User: My target is an acetyltransferase from Mycetocola reblochoni. Where does this minibinder sit on it?

Target: MGSMTTAEDEQGAQPSASQGRTVRRASAEELPSVARLLLRSYEADYAPLSVEYRRRLARPQDRVADDDIWLAFDGTEPVATISTSRAVVDGWAHCSLLAVAPSARRRGLGAAMIGFALERARTLDADGLRLHSAEYMTAAHRLYRSLGFERMPEQDFTVAESRHATLQVWGFGRELGPRPPTGHPRLSGR

Starting binder: MKKKKTYVVFFDGLVFRVPGKPPKKVMKLFKKYIKKNKIDPDGDLLEAMAKFAREKLGVNPIDMA

Computed backbone of the complex, before any changes:
Amino acid sequence: MGSMTTAEDEQGAQPSASQGRTVRRASAEELPSVARLLLRSYEADYAPLSVEYRRRLARPQDRVADDDIWLAFDGTEPVATISTSRAVVDGWAHCSLLAVAPSARRRGLGAAMIGFALERARTLDADGLRLHSAEYMTAAHRLYRSLGFERMPEQDFTVAESRHATLQVWGFGRELGPRPPTGHPRLSGR
Amino acid sequence: MKKKKTYVVFFDGLVFRVPGKPPKKVMKLFKKYIKKNKIDPDGDLLEAMAKFAREKLGVNPIDMA
């Protein structure tokens, strides 16, 4: 990917949470917008995509049995997406398919979407959030490390994309730590 | 605690982590699944593989970020 969509979001000043963006679940009718966002972002940064990977990006409906698919909007324009698995495996939640529209980069959306995925992991009672990123996605790796993710080499794997091309995929994870209190004030001297 | 070996299986853009079943065994089972369910082996098998993985292997695809 020329710059990873998400890493370019972290190079500029980050908008505050008060910028009013909400992340919400994509409806069935919005899945074509998810596909378009993924294809435009990934093809802009990583073209040419393999036929198989392009097909995976183009068919978010094939993932809804396993994943929640989220969108962030700027007004009515969908500008970022992330997917979160509903399964927790060995204490780890998983997120994938992070994309930020080129027109919306450098506004902190990548970090915001990962932050949303971390909160989803808490609602699933996971111990941490895990993701997998291709070795060439170096800007995304910088984003994940800046957000406290660390390498998990035992999660690495190799994809054979053709007879002449293999792709190393790196595991990253971040532990969530203890769950915060329920929000009832503990009057410690208060 | 000793964990089962987990294999990475690739198919037409899908990636799975499959405990205890190496890729050759997984593909053998998928070929039987295709035949049993009368799925066109020359068609688009992506959805069939995803369904097979969920139903027969108990696993979900891994997608990258």

Advisor: The site includes a charged helical patch around target Glu52, Arg55, Arg56 and Asp66, a strand bearing Phe157 and Val159, and a region around Leu97, His132 and Tyr144 that receives the binder's tail. Nothing here comes from an assay: structures and binding effects alike are model predictions. Each variant is compared with the template, the best design so far.

User: What about L14Q with P61N? Binder Leu14 and Pro61 both rest against target Arg56.

Advisor: The variant is predicted to bind more weakly, so the starting design stays. It has no reliable placement on the target. Polar replacements may pack poorly along Arg56, though neither change is isolated.

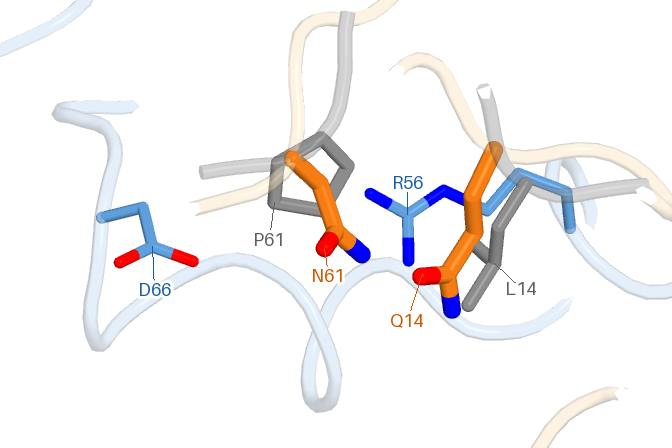
L14Q and P61N near target Arg56 and Asp66, with old side chains gray, new ones orange and target residues blue. Throughout, dashed lines are the polar contacts of just the one model drawn; the text goes by what most predictions agree on, which may be fewer bonds.

User: And M64L? In the binder's tail, Met64 touches target Tyr53, Ala134, Leu167 and Val169, and shares a backbone hydrogen bond with Leu97.

Advisor: Predicted affinity rises sharply, and this becomes the template. Leucine keeps the backbone bond and contacts target Met137 and Val169. Its shorter, less flexible side chain may be easier to seat.

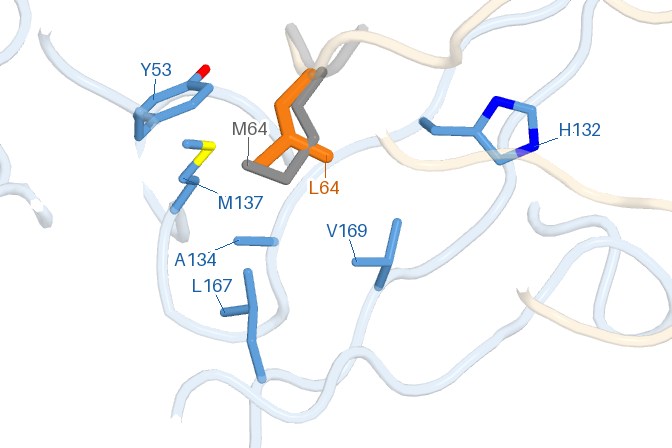
M64L among target Tyr53, Met137, Leu167 and Val169.

User: What does D12A do? Binder Asp12, in a loop near target Glu52, currently makes a salt bridge and a backbone hydrogen bond to Arg55.

Advisor: It is expected to hurt badly and is dropped. No dependable binding arrangement emerges, perhaps because this template relies on the link to Arg55.

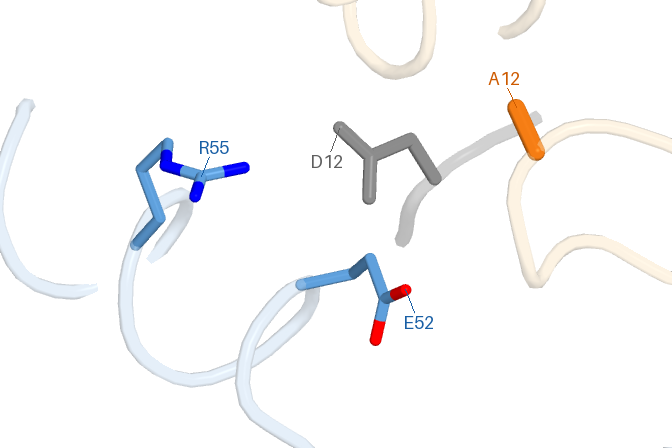
D12A beside target Glu52 and Arg55.

User: How about F10Q with E47P? Phe10, on the binder's first strand, touches target Val159, while Glu47 in its second helix has no lasting contact.

Advisor: The pair is superior by the score, and both changes carry forward. Gln10 touches target Val159 and Ala160 and hydrogen-bonds to the Ala160 backbone, while Pro47 has no stable partner. That bond may contribute, but this variant cannot separate the changes. Binder Asp12 also loses its salt bridge to target Arg55 and its close approach to Glu52.

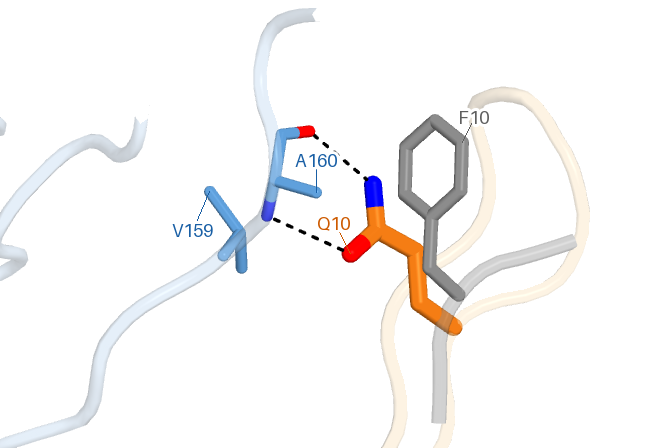
F10Q beside target Val159 and Ala160.

User: What of A65V? The binder's terminal Ala65 nestles against target Ser96 and Leu131, with its backbone bonded to His132 and Tyr144.

Advisor: Predicted affinity falls, so alanine stays. Valine keeps those bonds, adds one to target Ser133 and reaches Leu98, but leaves Leu131. Its branched side chain may be too bulky here.

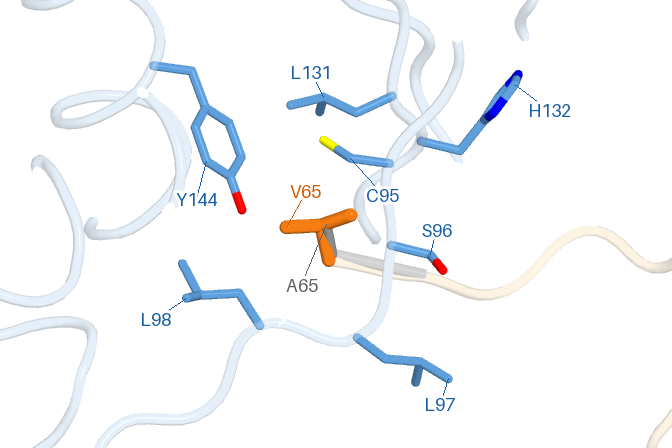
A65V among target Ser96, Leu98, Leu131 and Tyr144.

User: What about D12A on the current template, where binder Asp12 only grazes target Glu52?

Advisor: This time it is expected to help, and it joins the template. Ala12 settles against Glu52. With the Arg55 salt bridge already gone, aspartate probably offers little beside an acidic neighbor. The same change can have opposite effects in different backgrounds.

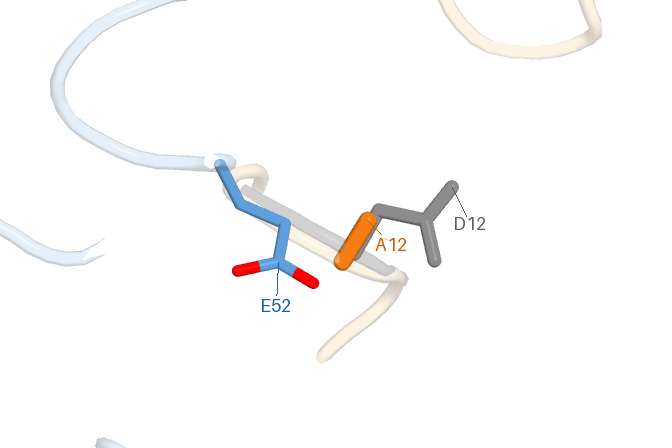
D12A next to target Glu52.

User: And I62H? Ile62, in the binder's tail, lies against target His132 and Phe157.

Advisor: The variant is far inferior by the score and is set aside, with no convincing placement. A polar ring probably substitutes poorly for a branched hydrocarbon against these aromatic side chains.

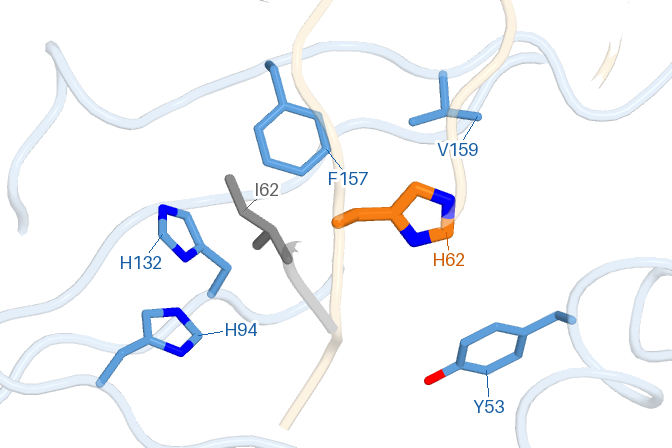
I62H near target His94, His132 and Phe157.

User: How does A65V fare now? Binder Ala65 still contacts target Ser96, Leu131, His132 and Tyr144.

Advisor: It is again predicted to bind more weakly, leaving the template unchanged. Valine now retains Leu131 while adding Leu98 and the Ser133 bond, so losing Leu131 cannot explain both results. Crowding remains plausible.

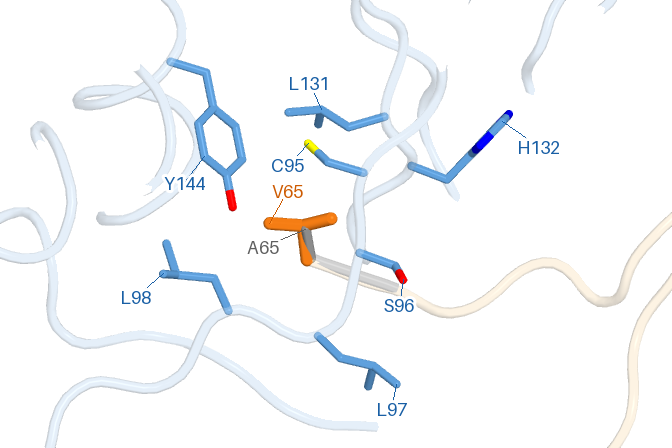
A65V with target Leu98, Leu131, His132 and Tyr144.

User: What happens with L64T? Binder Leu64 touches target His132 and Val169 and holds the backbone bond to Leu97.

Advisor: Predicted affinity is about level, so leucine stays. Threonine preserves those contacts and hydrogen-bonds to target Tyr53, which may offset its smaller nonpolar surface.

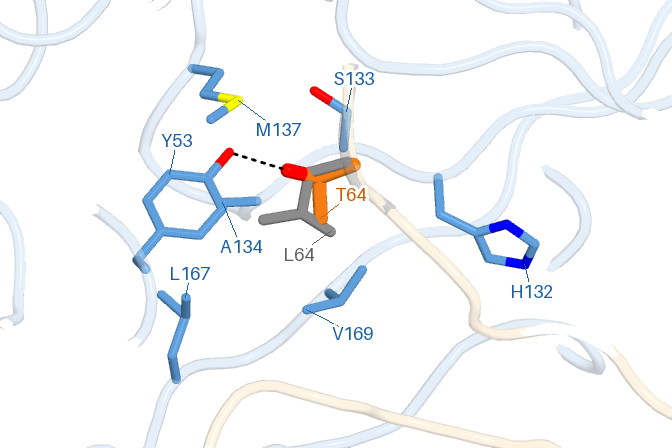
L64T among target Tyr53, His132 and Val169.

User: And Q10L? Binder Gln10 lies along target Val159 and Ala160, bonding to the latter's backbone.

Advisor: Predicted affinity falls steeply, and glutamine is retained. Leucine touches only Val159. Its side chain cannot donate a hydrogen bond, suggesting that the link to Ala160 matters.

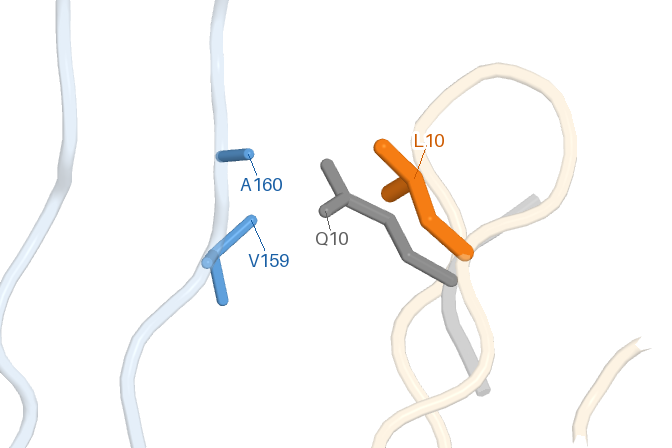
Q10L alongside target Val159 and Ala160.

User: What about R17V with L64P? Arg17, on the binder's second strand, touches target Gln155, and binder Leu64 meets target Leu97, His132 and Val169.

Advisor: Together they are expected to hurt greatly, and neither is kept. The binder cannot be placed with confidence. Proline may distort the tail backbone that pairs with Leu97, although losing Arg17 could also matter.

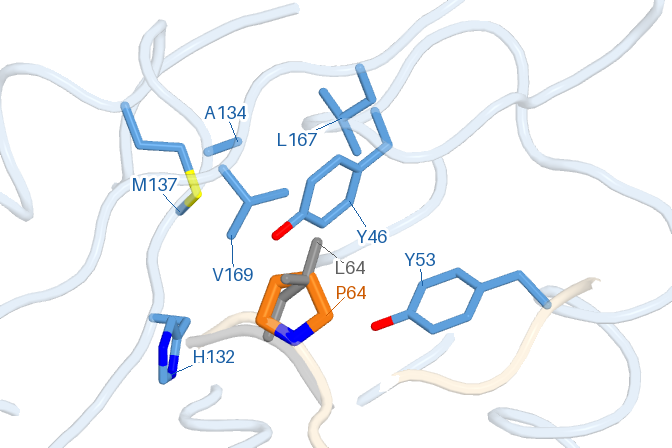
L64P near target Tyr53, His132 and Val169.

User: How do R17A, N60R and D63Y combine? Binder Arg17 touches target Gln155. In the tail, Asn60 touches target Asp66, while Asp63 forms a salt bridge with target Arg56, contacts Leu97 and sits near Asp67.

Advisor: The combination is inferior by the score and is dropped. Ala17 loses its contact, Arg60 gains a salt bridge to Asp66, and Tyr63 leans on target Arg56, Arg63 and Leu97. The Arg56 bridge disappears, as do the contacts of binder Asp44 and Leu46 with target Arg55. These losses may outweigh the new bridge.

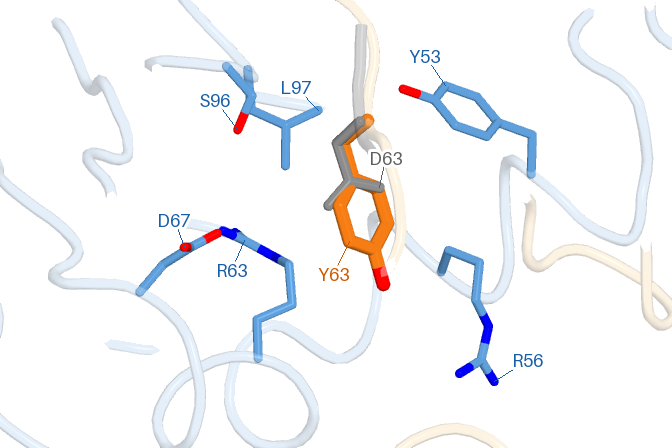
D63Y among target Arg56, Arg63, Asp67 and Leu97.

User: And A12E with R54E? Binder Ala12 touches target Glu52, and Arg54, in the binder's second helix, pairs with target Asp66.

Advisor: Weaker binding is predicted, so the template stands. Glu12 only brushes target Glu52 and Arg55, while Glu54 puts negative charge beside Asp66. Trading attraction for repulsion is a likely cause, though either change could contribute.

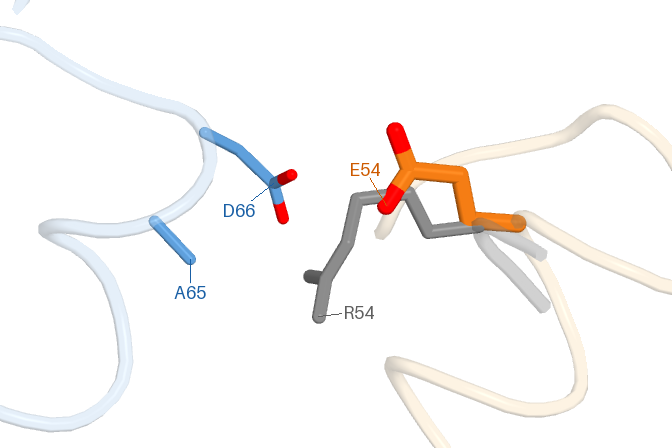
R54E beside target Ala65 and Asp66.

User: What about D44N, L46D and P61A? Asp44, in a binder loop, forms a salt bridge with target Arg55, which Leu46 of the binder's second helix also touches. Binder Pro61 rests on target Arg56.

Advisor: This variant is predicted to bind more tightly and becomes the template. Asp46 takes over the Arg55 bridge, while Asn44 and Ala61 make only glancing contact. Binder Pro47 now reaches target Asp62, and binder Leu64 regains target Met137. Position 46 may present the negative charge better, but no change is isolated.

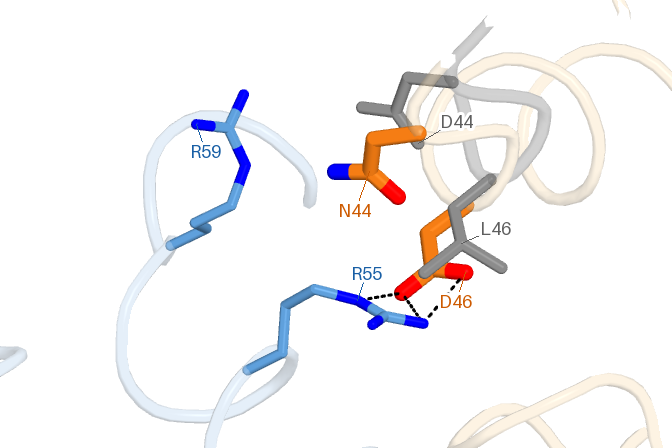
D44N and L46D near target Arg55 and Arg59.

User: And D46G, K51E and N60P? Binder Asp46 pairs with target Arg55, Lys51 in the same binder helix has no regular partner, and binder Asn60 touches target Asp66.

Advisor: The set is expected to hurt and is not adopted. Gly46 and Glu51 make no lasting contact, and Pro60 meets target Val89 instead. Losing the salt bridge may contribute, as may glycine's tendency to loosen helices.

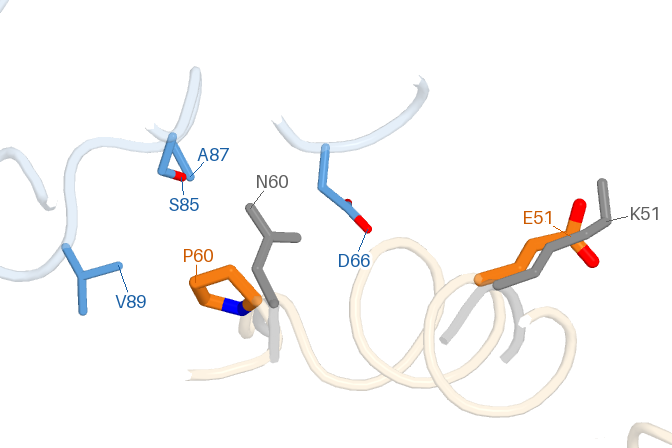
N60P and K51E with target Asp66 and Val89.

User: What of L14N, R17L and L64R? Binder Leu14 touches target Arg56, binder Arg17 meets target Glu154 and Gln155, and binder Leu64 contacts target Tyr53, Leu97, Met137 and Val169.

Advisor: Much weaker binding is predicted, and the template holds. The binder shifts: Asn14 loses contact, Leu17 moves to target Val89 and His94, and Arg64 forms a salt bridge with target Glu161. Binder Gln10 loses its bond to target Ala160, so the rearrangement probably costs more than it gains.

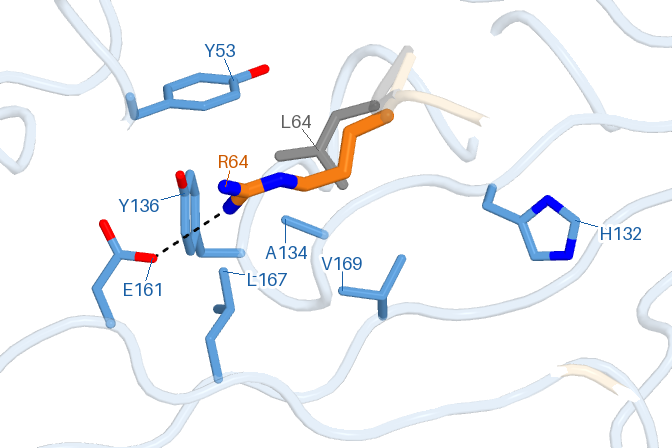
L64R among target Tyr53, Glu161 and Val169.

User: What does Q10F do alone? Binder Gln10 still touches target Val159 and bonds to Ala160.

Advisor: It is markedly inferior by the score, so glutamine remains. Like leucine, phenylalanine keeps Val159 but loses Ala160, again pointing to the hydrogen bond.

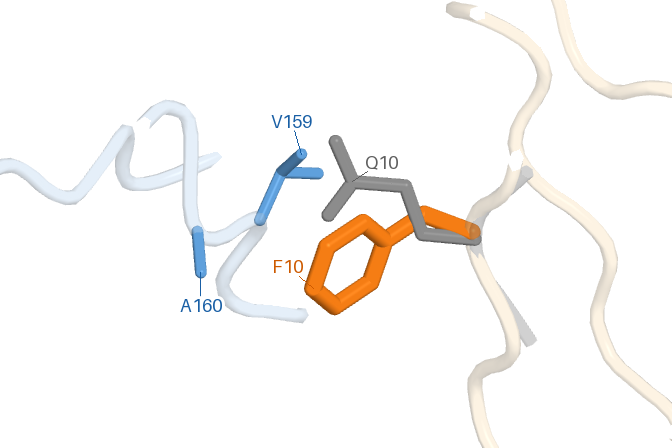
Q10F next to target Val159 and Ala160.

User: And N44Y? Binder Asn44 just skims target Arg55 and Arg59.

Advisor: Predicted affinity is essentially unchanged, and asparagine stays. Tyrosine lies against both arginines and hydrogen-bonds to target Asp62. Contacts lost elsewhere, with target Glu52 and Tyr53, may cancel those gains.

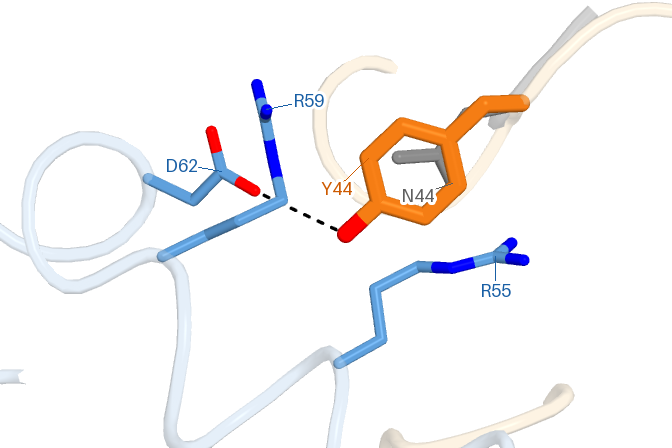
N44Y beside target Arg55, Arg59 and Asp62.

User: Which design is best overall?

Advisor: The template carrying F10Q, D12A, D44N, L46D, E47P, P61A and M64L. It is far superior to the start by the score, and its interface is confidently predicted.

Its sequence: MKKKKTYVVQFAGLVFRVPGKPPKKVMKLFKKYIKKNKIDPDGNLDPAMAKFAREKLGVNAIDLA

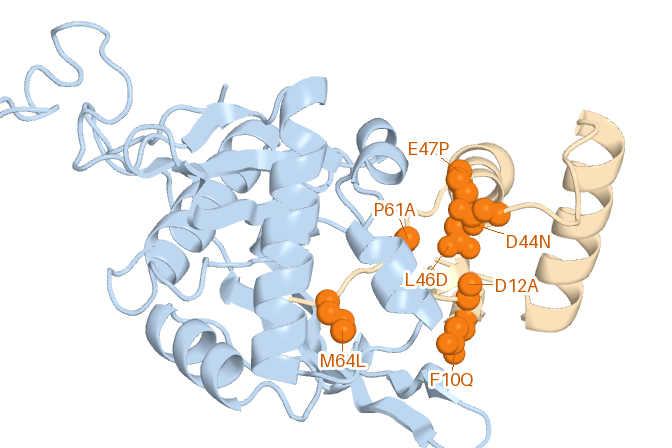
The whole final complex, with the target pale blue, the binder pale orange and side chains that differ from the start as orange spheres.

User: What does this target want from a binder?

Advisor: The predictions favor a binder tail whose backbone bonds to target Leu97, His132 and Tyr144, with nonpolar Ile62, leucine or threonine at 64, and a small alanine at 65. Along the target strand, they favor binder Gln10 bonding to target Ala160, with binder Val8 and Val15 covering target Phe157.

At the charged patch, the preferred design pairs binder Asp46, Asp63 and Arg54 with target Arg55, Arg56 and Asp66 respectively, and keeps binder Leu14 against Arg56, although that evidence comes from combined changes. Alanine suits binder position 12 once aspartate there no longer pairs with Arg55.

The predictions disfavor leucine or phenylalanine at 10, histidine at 62 and valine at 65. Less certainly, they argue against polar residues at 14, an acid at 54, and proline or arginine at 64.